Client: The target is a bacterial ferrous iron transporter FeoA-like domain-containing protein, and the binder is a nanobody.

Target sequence: MPITDLTHMKSGESGIVTDLRGGHGMLRRLDALGIRYGARLTKVSGQFMRGPVIVRVGTMQVAIGFGMARHVFVEIERIRAPGIDK

Starting nanobody: EVQLVESGGGVVQPGGSLRLSCAASGFTISNYIMYWYRQAAGIERELIASIDPDGSADYVDSVKGRFTISRDNSENTMYLQMNSLRAEDTGLYYCAAVDGEELRRYGIGMLYWGQGTLVTVSS

Backbone model:
């Protein structure tokens, strides 16, 4: 399965967090919202150039600034057709 | 409680116009980045437009020149003016919002969604 940062995930793709490349402040803010090693994230939509990346984690949807999103790495799960994952 | 409520959806012929509204309650939109998304049947939601607190707007190519996003902070409402509507514009239109100051300061913020308003473009 490919590994990519959140800015390069396709809309609707899900992945498992495999690496977080940032300082302790970034890691704490992400962890507070459930974004940690092993967490499952779904990219809700694409983004405008350097705009925030929108992901679902658990029951929450969060916007992650482009600079931070490019330091969150996931291993991509098998692609699902729209409407199959609720 | 934070709430976004879309309105203005309906049935319209190709070439027609609609104006969507997104009324916010439980917060003031002045520092928020606001978005419009749409979802056609069997397709995941797609981002179509955004507007920053300063009024700067972005659009996907398929709607540029036909759709205009705007905001009225005094009415706590965002709008989407949709002109020259096409059959492929049919779908459920959602507004969404994130606190732009929170995002700038912390790099991450909660995204709030409306319930959606249906737009049908049919001959």
């Amino acid at each position: 399965m490919p590994i990519t940062d959140l800015t390069h995930m396709k809309s609707g793709e899900s992945g498992i967090v495999t690496d977080l490349r940032g300082g302790h402040g970034m890691l704490r803010r992400l962890d507070a919202l459930g974004i940690r090693y092993g967490a499952r994230l779904t990219k809700v939509s694409g983004q405008f150039m350097r705009g925030p990346v929108i992901v679902r984690v658990g029951t929450m949807q969060v916007a992650i600034g482009f600079g931070m999103a490019r330091h969150v790495f996931v291993e991509i799960e098998r692609i699902r057709a729209p409407g199959i994952d609720k | 409680e934070v709430q976004l409520v879309e309105s203005g959806g309906g049935v319209v012929q190709p070439g027609g116009s609609l104006r969507l509204s997104c009324a916010a309650s439980g917060f003031t939109i002045s520092n928020y980045i606001m978005y419009w998304y749409r979802q056609a049947a069997g397709i995941e939601r797609e981002l179509i437009a955004s507007i920053d607190p300063d009024g700067s707007a972005d659009y996907v190519d398929s709607v540029k020149g036909r759709f205009t996003i705007s905001r009225d902070n005094s009415e706590n409402t965002m709008y989407l003016q949709m002109n020259s509507l096409r059959a492929e514009d049919t779908g459920l239109y959602y507004c969404a919002a994130v606190d732009g100051e929170e995002l700038r300061r912390y790099g991450i913020g909660m995204l709030y969604w409306g319930q959606g308003t249906l737009v049908t473009v049919s001959s």

How do they sit together?

Consultant: The structures and binding outcomes here all come from computation, not measurement. Residues are numbered sequentially, without an antibody scheme.

The nanobody's CDR3 runs alongside a target strand, with G107, G109 and L111 making backbone hydrogen bonds to target G65, A63 and Q61, respectively. Binder L103, I108 and L111 add hydrophobic contacts around this pairing. Elsewhere, binder L47, S50, D58 and V60 surround target F48, in a loop.

Client: What does G109→A do in CDR3?

Consultant: It is expected to help, and becomes the baseline. The backbone bond to target A63 stays and no new contact appears, so contacts don't explain the gain. Alanine may steady the pairing by being less flexible than glycine.

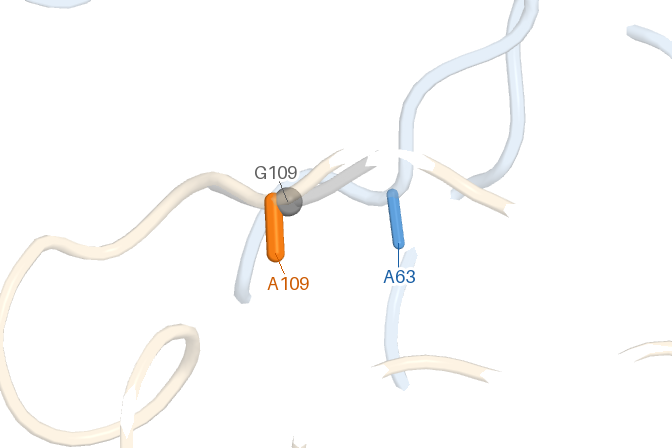
Binder G109→A beside target A63, with the old side chain gray, the new one orange and target residues blue. Here and below, any dashes link polar atoms that lie close in one sampled model; the text goes by what most predictions agree on, which may be fewer bonds.

Client: What about D58→Y in CDR2, with G107→A and A109→I?

Consultant: Predicted binding is greatly reduced, so the baseline stays. Binder Y58 still meets target F48, and both CDR3 positions keep their backbone bonds. Binder A107 gains target M68, but binder L111 no longer rests against target Q61. Added bulk may strain the pairing, though no single mutation can be blamed.

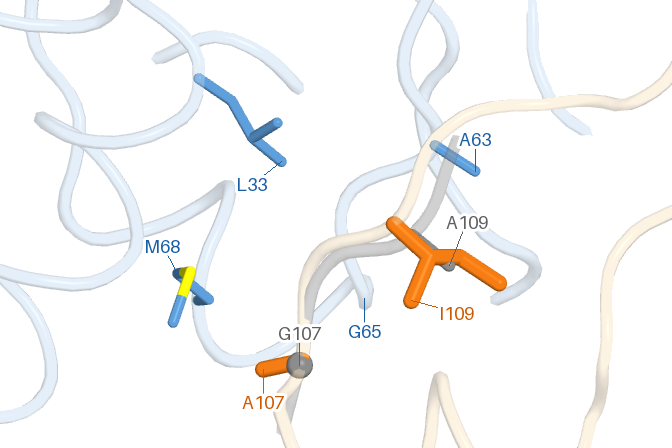
Binder G107→A and A109→I with target L33, A63, G65 and M68.

Client: And D52→N and D58→N in CDR2, with A109→G?

Consultant: Predicted binding is essentially unchanged, and the baseline keeps A109. Binder position 52 has no lasting contact either way, N58 stays against target F48, and G109 bonds to target A63. Restoring glycine might be expected to cost something; the other mutations may offset that.

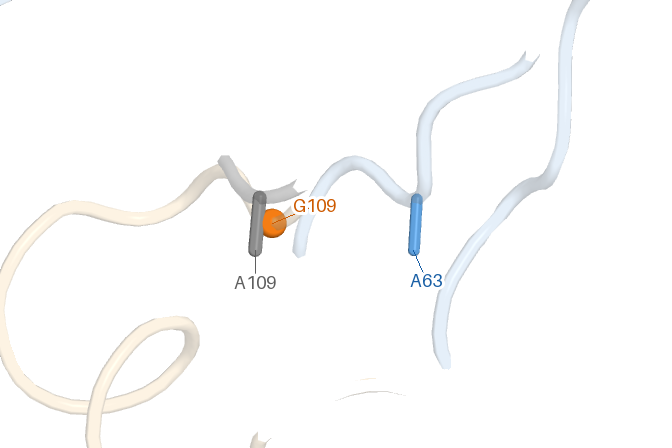
Binder A109→G beside target A63.

Client: Suppose CDR3 takes V98→I, A109→I and L111→I.

Consultant: That mutant is a poorer predicted binder and is dropped. Binder I98 reaches target P52 as well as A63, and I109 and I111 preserve their positions' contacts, but binder L103 loses target A63. The branched side chains may crowd one another, although their effects aren't separated.

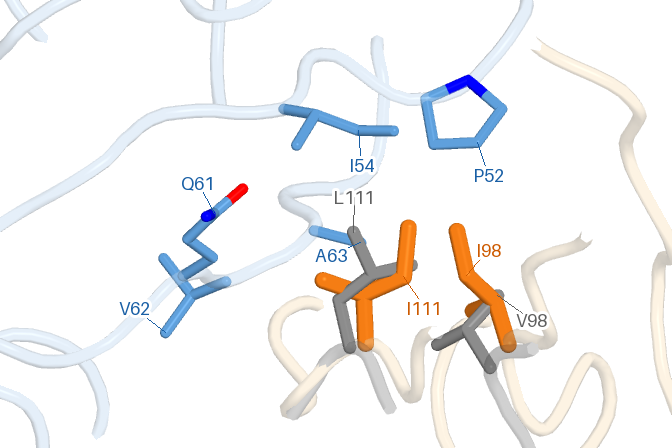
Binder L111→I and V98→I with target P52, I54, Q61, V62 and A63.

Client: How does D58→E fare alone?

Consultant: There is no real predicted change, so it isn't adopted. Glutamate keeps the charge and lies against target F48 as aspartate does, its extra length finding no new partner.

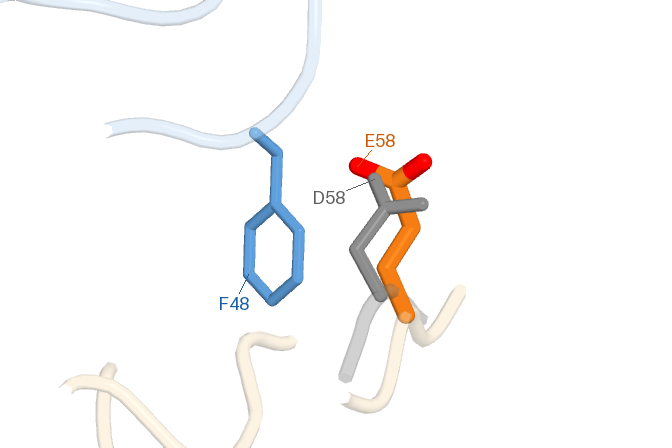
Binder D58→E beside target F48.

Client: And next door, Y59→V?

Consultant: The modelled interface holds about level, and the baseline stands. Both side chains only graze target F48, so the ring probably contributes little.

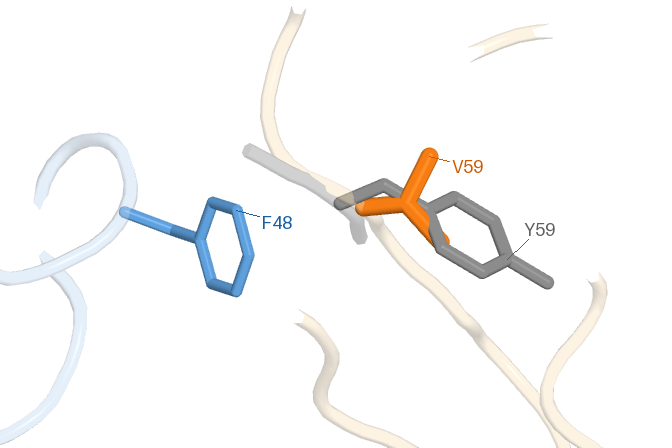
Binder Y59→V near target F48.

Client: What happens with L111→T?

Consultant: It is expected neither to help nor to hurt, and isn't kept. Threonine retains the contacts with target I54 and Q61 and adds a hydrogen bond to the backbone of target A63. That bond may just compensate for a smaller hydrophobic surface.

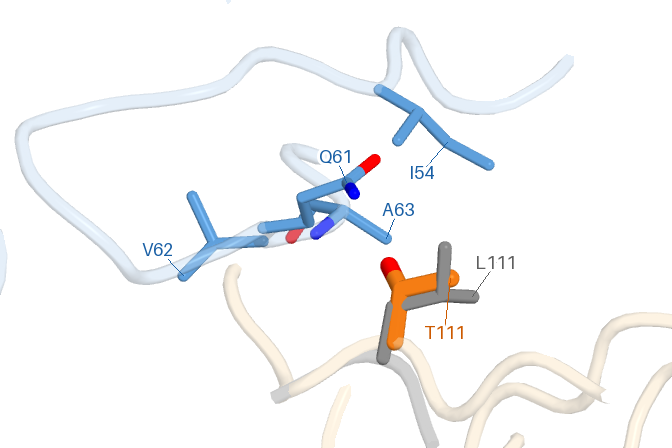
Binder L111→T with target I54, Q61, V62 and A63.

Client: What about G107→I?

Consultant: It is a predicted loss, so glycine stays. Isoleucine keeps the backbone bond to target G65 and reaches target M26 and M68. However, neighbouring binder I108 trades target V62 and I64 on the strand for R29 and L30 on the helix. A side chain at 107 seems to push I108 from its seat.

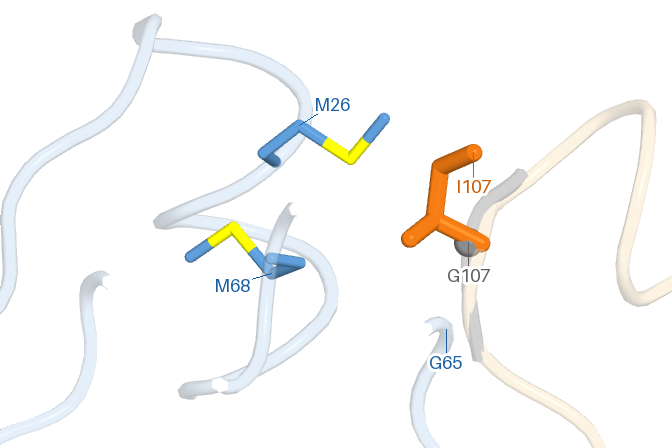
Binder G107→I with target M26, G65 and M68.

Client: How about Y35→F in CDR1 and S50→T in CDR2, with L111→T?

Consultant: Predicted binding stays about the same, and none is carried forward. Binder residue 35 still only brushes target P52 and I54, and residue 50 still meets target F48. Binder T111 again bonds to the backbone of target A63, with no evident benefit.

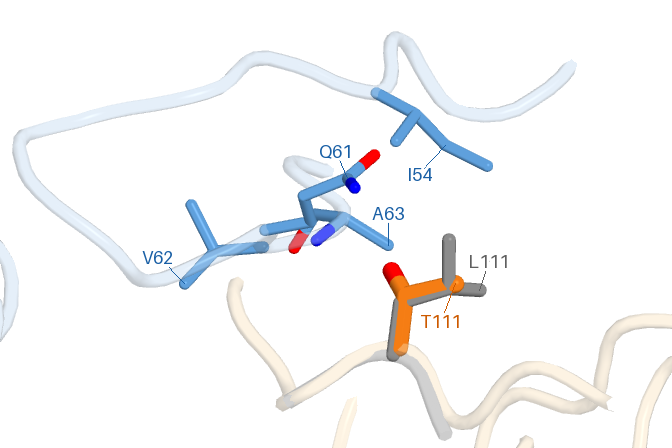
Binder L111→T in the combined mutant, with target I54, Q61, V62 and A63.

Client: And A109→F by itself?

Consultant: The modelled interface deteriorates sharply, so alanine remains. The backbone bond to target A63 survives, but the ring finds no contact of its own. Binder L111 loses its close fit against target Q61, while binder I108 picks up target R29 and M68. This suggests that bulk at 109 disturbs the neighbours, which may also apply to the mutants containing I109.

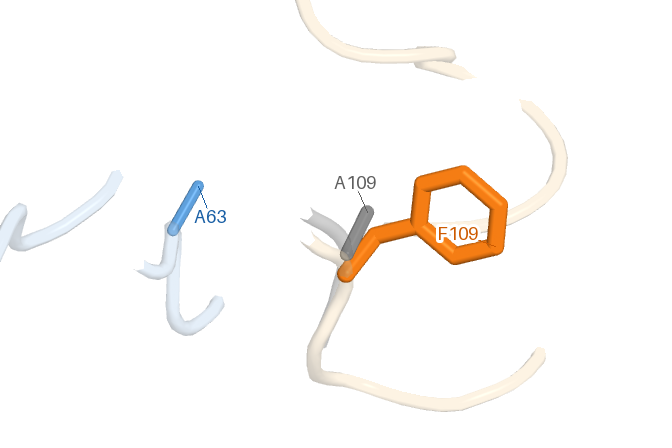
Binder A109→F beside target A63.

Client: What do Y35→F, L103→T and G107→P do together?

Consultant: They are expected to hurt, and are left out. Proline has no backbone NH to donate, and binder P107 loses the bond to target G65, leaning instead on target R29, L30, L33 and M68. Binder T103 takes up a backbone bond to G65 but gives up leucine's contacts with target P52, A63 and I64. The pose shifts, with binder F35 settling against target I54 and binder Y37 losing its hydrogen bond to target S45. Either CDR3 mutation could plausibly contribute.

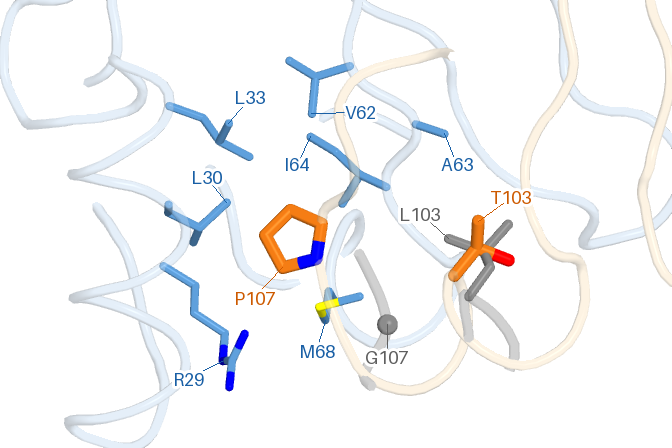
Binder G107→P and L103→T near target R29, L30, L33, A63, I64 and M68, with the old binder laid onto the new pose.

Client: What does Y106→L do in CDR3?

Consultant: Predicted binding is improved, and L106 joins A109 in the baseline. Like tyrosine, leucine lies against target R29 and hydrogen-bonds to it through the backbone. The unchanged contacts leave the gain unexplained, though leucine may fit arginine's hydrocarbon stem more neatly.

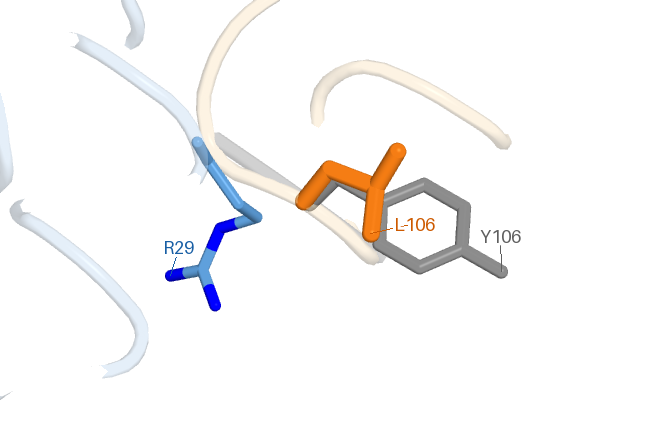
Binder Y106→L beside target R29.

Client: And S56→T in CDR2, with D58→E and L111→F?

Consultant: This is a better predicted binder, and all three enter the baseline. Binder F111 keeps target I54 and Q61 and adds V62, while binder W113 gains target V44. Binder T56 has no stable contact, and E58 remains against target F48. Since D58→E was neutral earlier, broader coverage by the ring is the likeliest explanation, but no mutant isolates it.

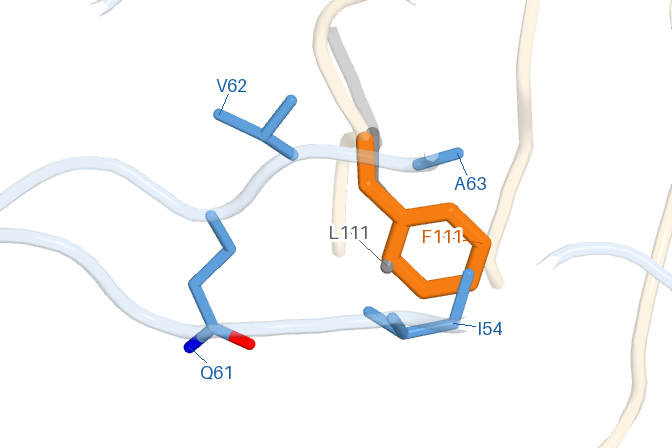
Binder L111→F with target I54, Q61, V62 and A63.

Client: How does A109→D compare with that baseline?

Consultant: It brings no clear predicted gain or loss, so A109 stays. The backbone bond to target A63 persists, and binder I108 adds target M68. A short charged residue is apparently tolerated here, suggesting that size matters more than polarity.

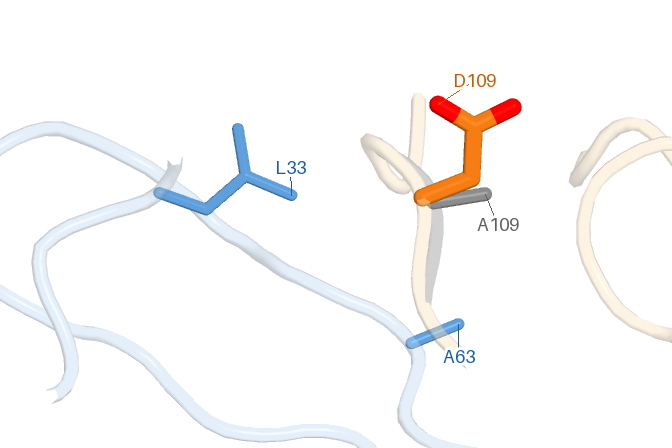
Binder A109→D with target L33 and A63.

Client: What about L103→P, L106→I and F111→R?

Consultant: The predicted loss is large, and the mutant is discarded. It has no reliable modelled placement, so its contacts can't be read. Proline could distort the loop where binder L103 meets target P52, A63 and I64, and arginine would bring charge near target I54 and V62, but both ideas are conjecture.

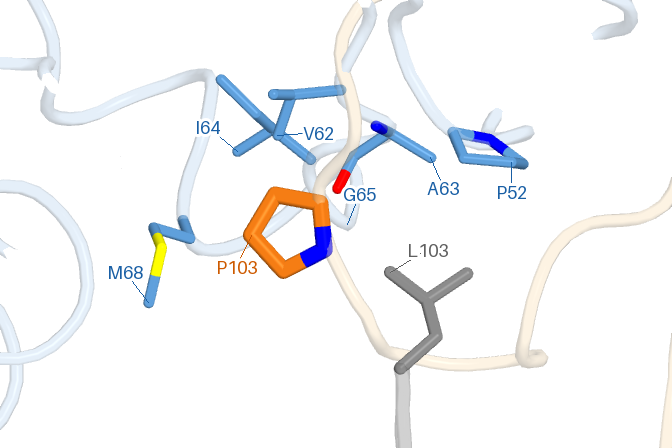
Binder L103→P near target P52, V62, A63, I64, G65 and M68, with the mutant laid onto the earlier design's pose.

Client: And Y59→N?

Consultant: Predicted binding is much the same, leaving the baseline in place. Asparagine, like tyrosine and valine, makes only glancing contact with target F48, which fits a peripheral position.

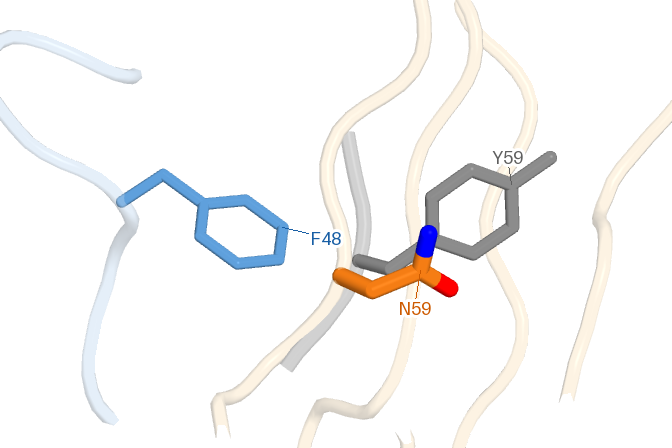
Binder Y59→N near target F48.

Client: Which design comes out best overall?

Consultant: The one carrying S56→T, D58→E, Y106→L, G109→A and L111→F. It is a far better predicted binder than the starting nanobody, with a confidently modelled interface.

Its sequence: EVQLVESGGGVVQPGGSLRLSCAASGFTISNYIMYWYRQAAGIERELIASIDPDGTAEYVDSVKGRFTISRDNSENTMYLQMNSLRAEDTGLYYCAAVDGEELRRLGIAMFYWGQGTLVTVSS

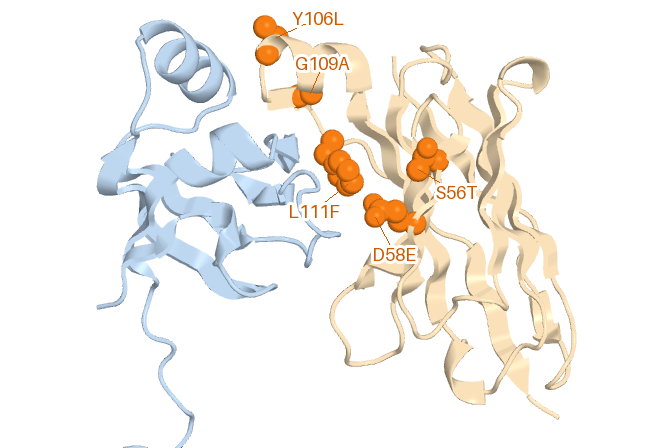
The whole final complex, with the target pale blue, the binder pale orange and side chains that differ from the start as orange spheres.

Client: So what does this target want from a binder?

Consultant: The predictions favor a CDR3 that pairs its backbone with target G65, A63 and Q61, using glycine at binder 107 and a small residue such as alanine at 109. Around that, they favor hydrophobic side chains: binder L103 over target P52, A63 and I64, leucine at 106 against target R29, and binder I108 bridging the target's helix and strand. Phenylalanine at 111 appears to suit target I54 and V62, though its support comes from a combined mutant.

The framework supplies hydrogen bonds from Y37 to target S45 and from W113 to target Q61. Near target F48, binder positions 58 and 59 accept several side chains with little predicted effect.

The predictions disfavor bulk at binder 107 or 109, even when it brings extra contacts. Less certainly, since the evidence comes from combinations, they also argue against replacing binder L103 or putting proline into this stretch of CDR3.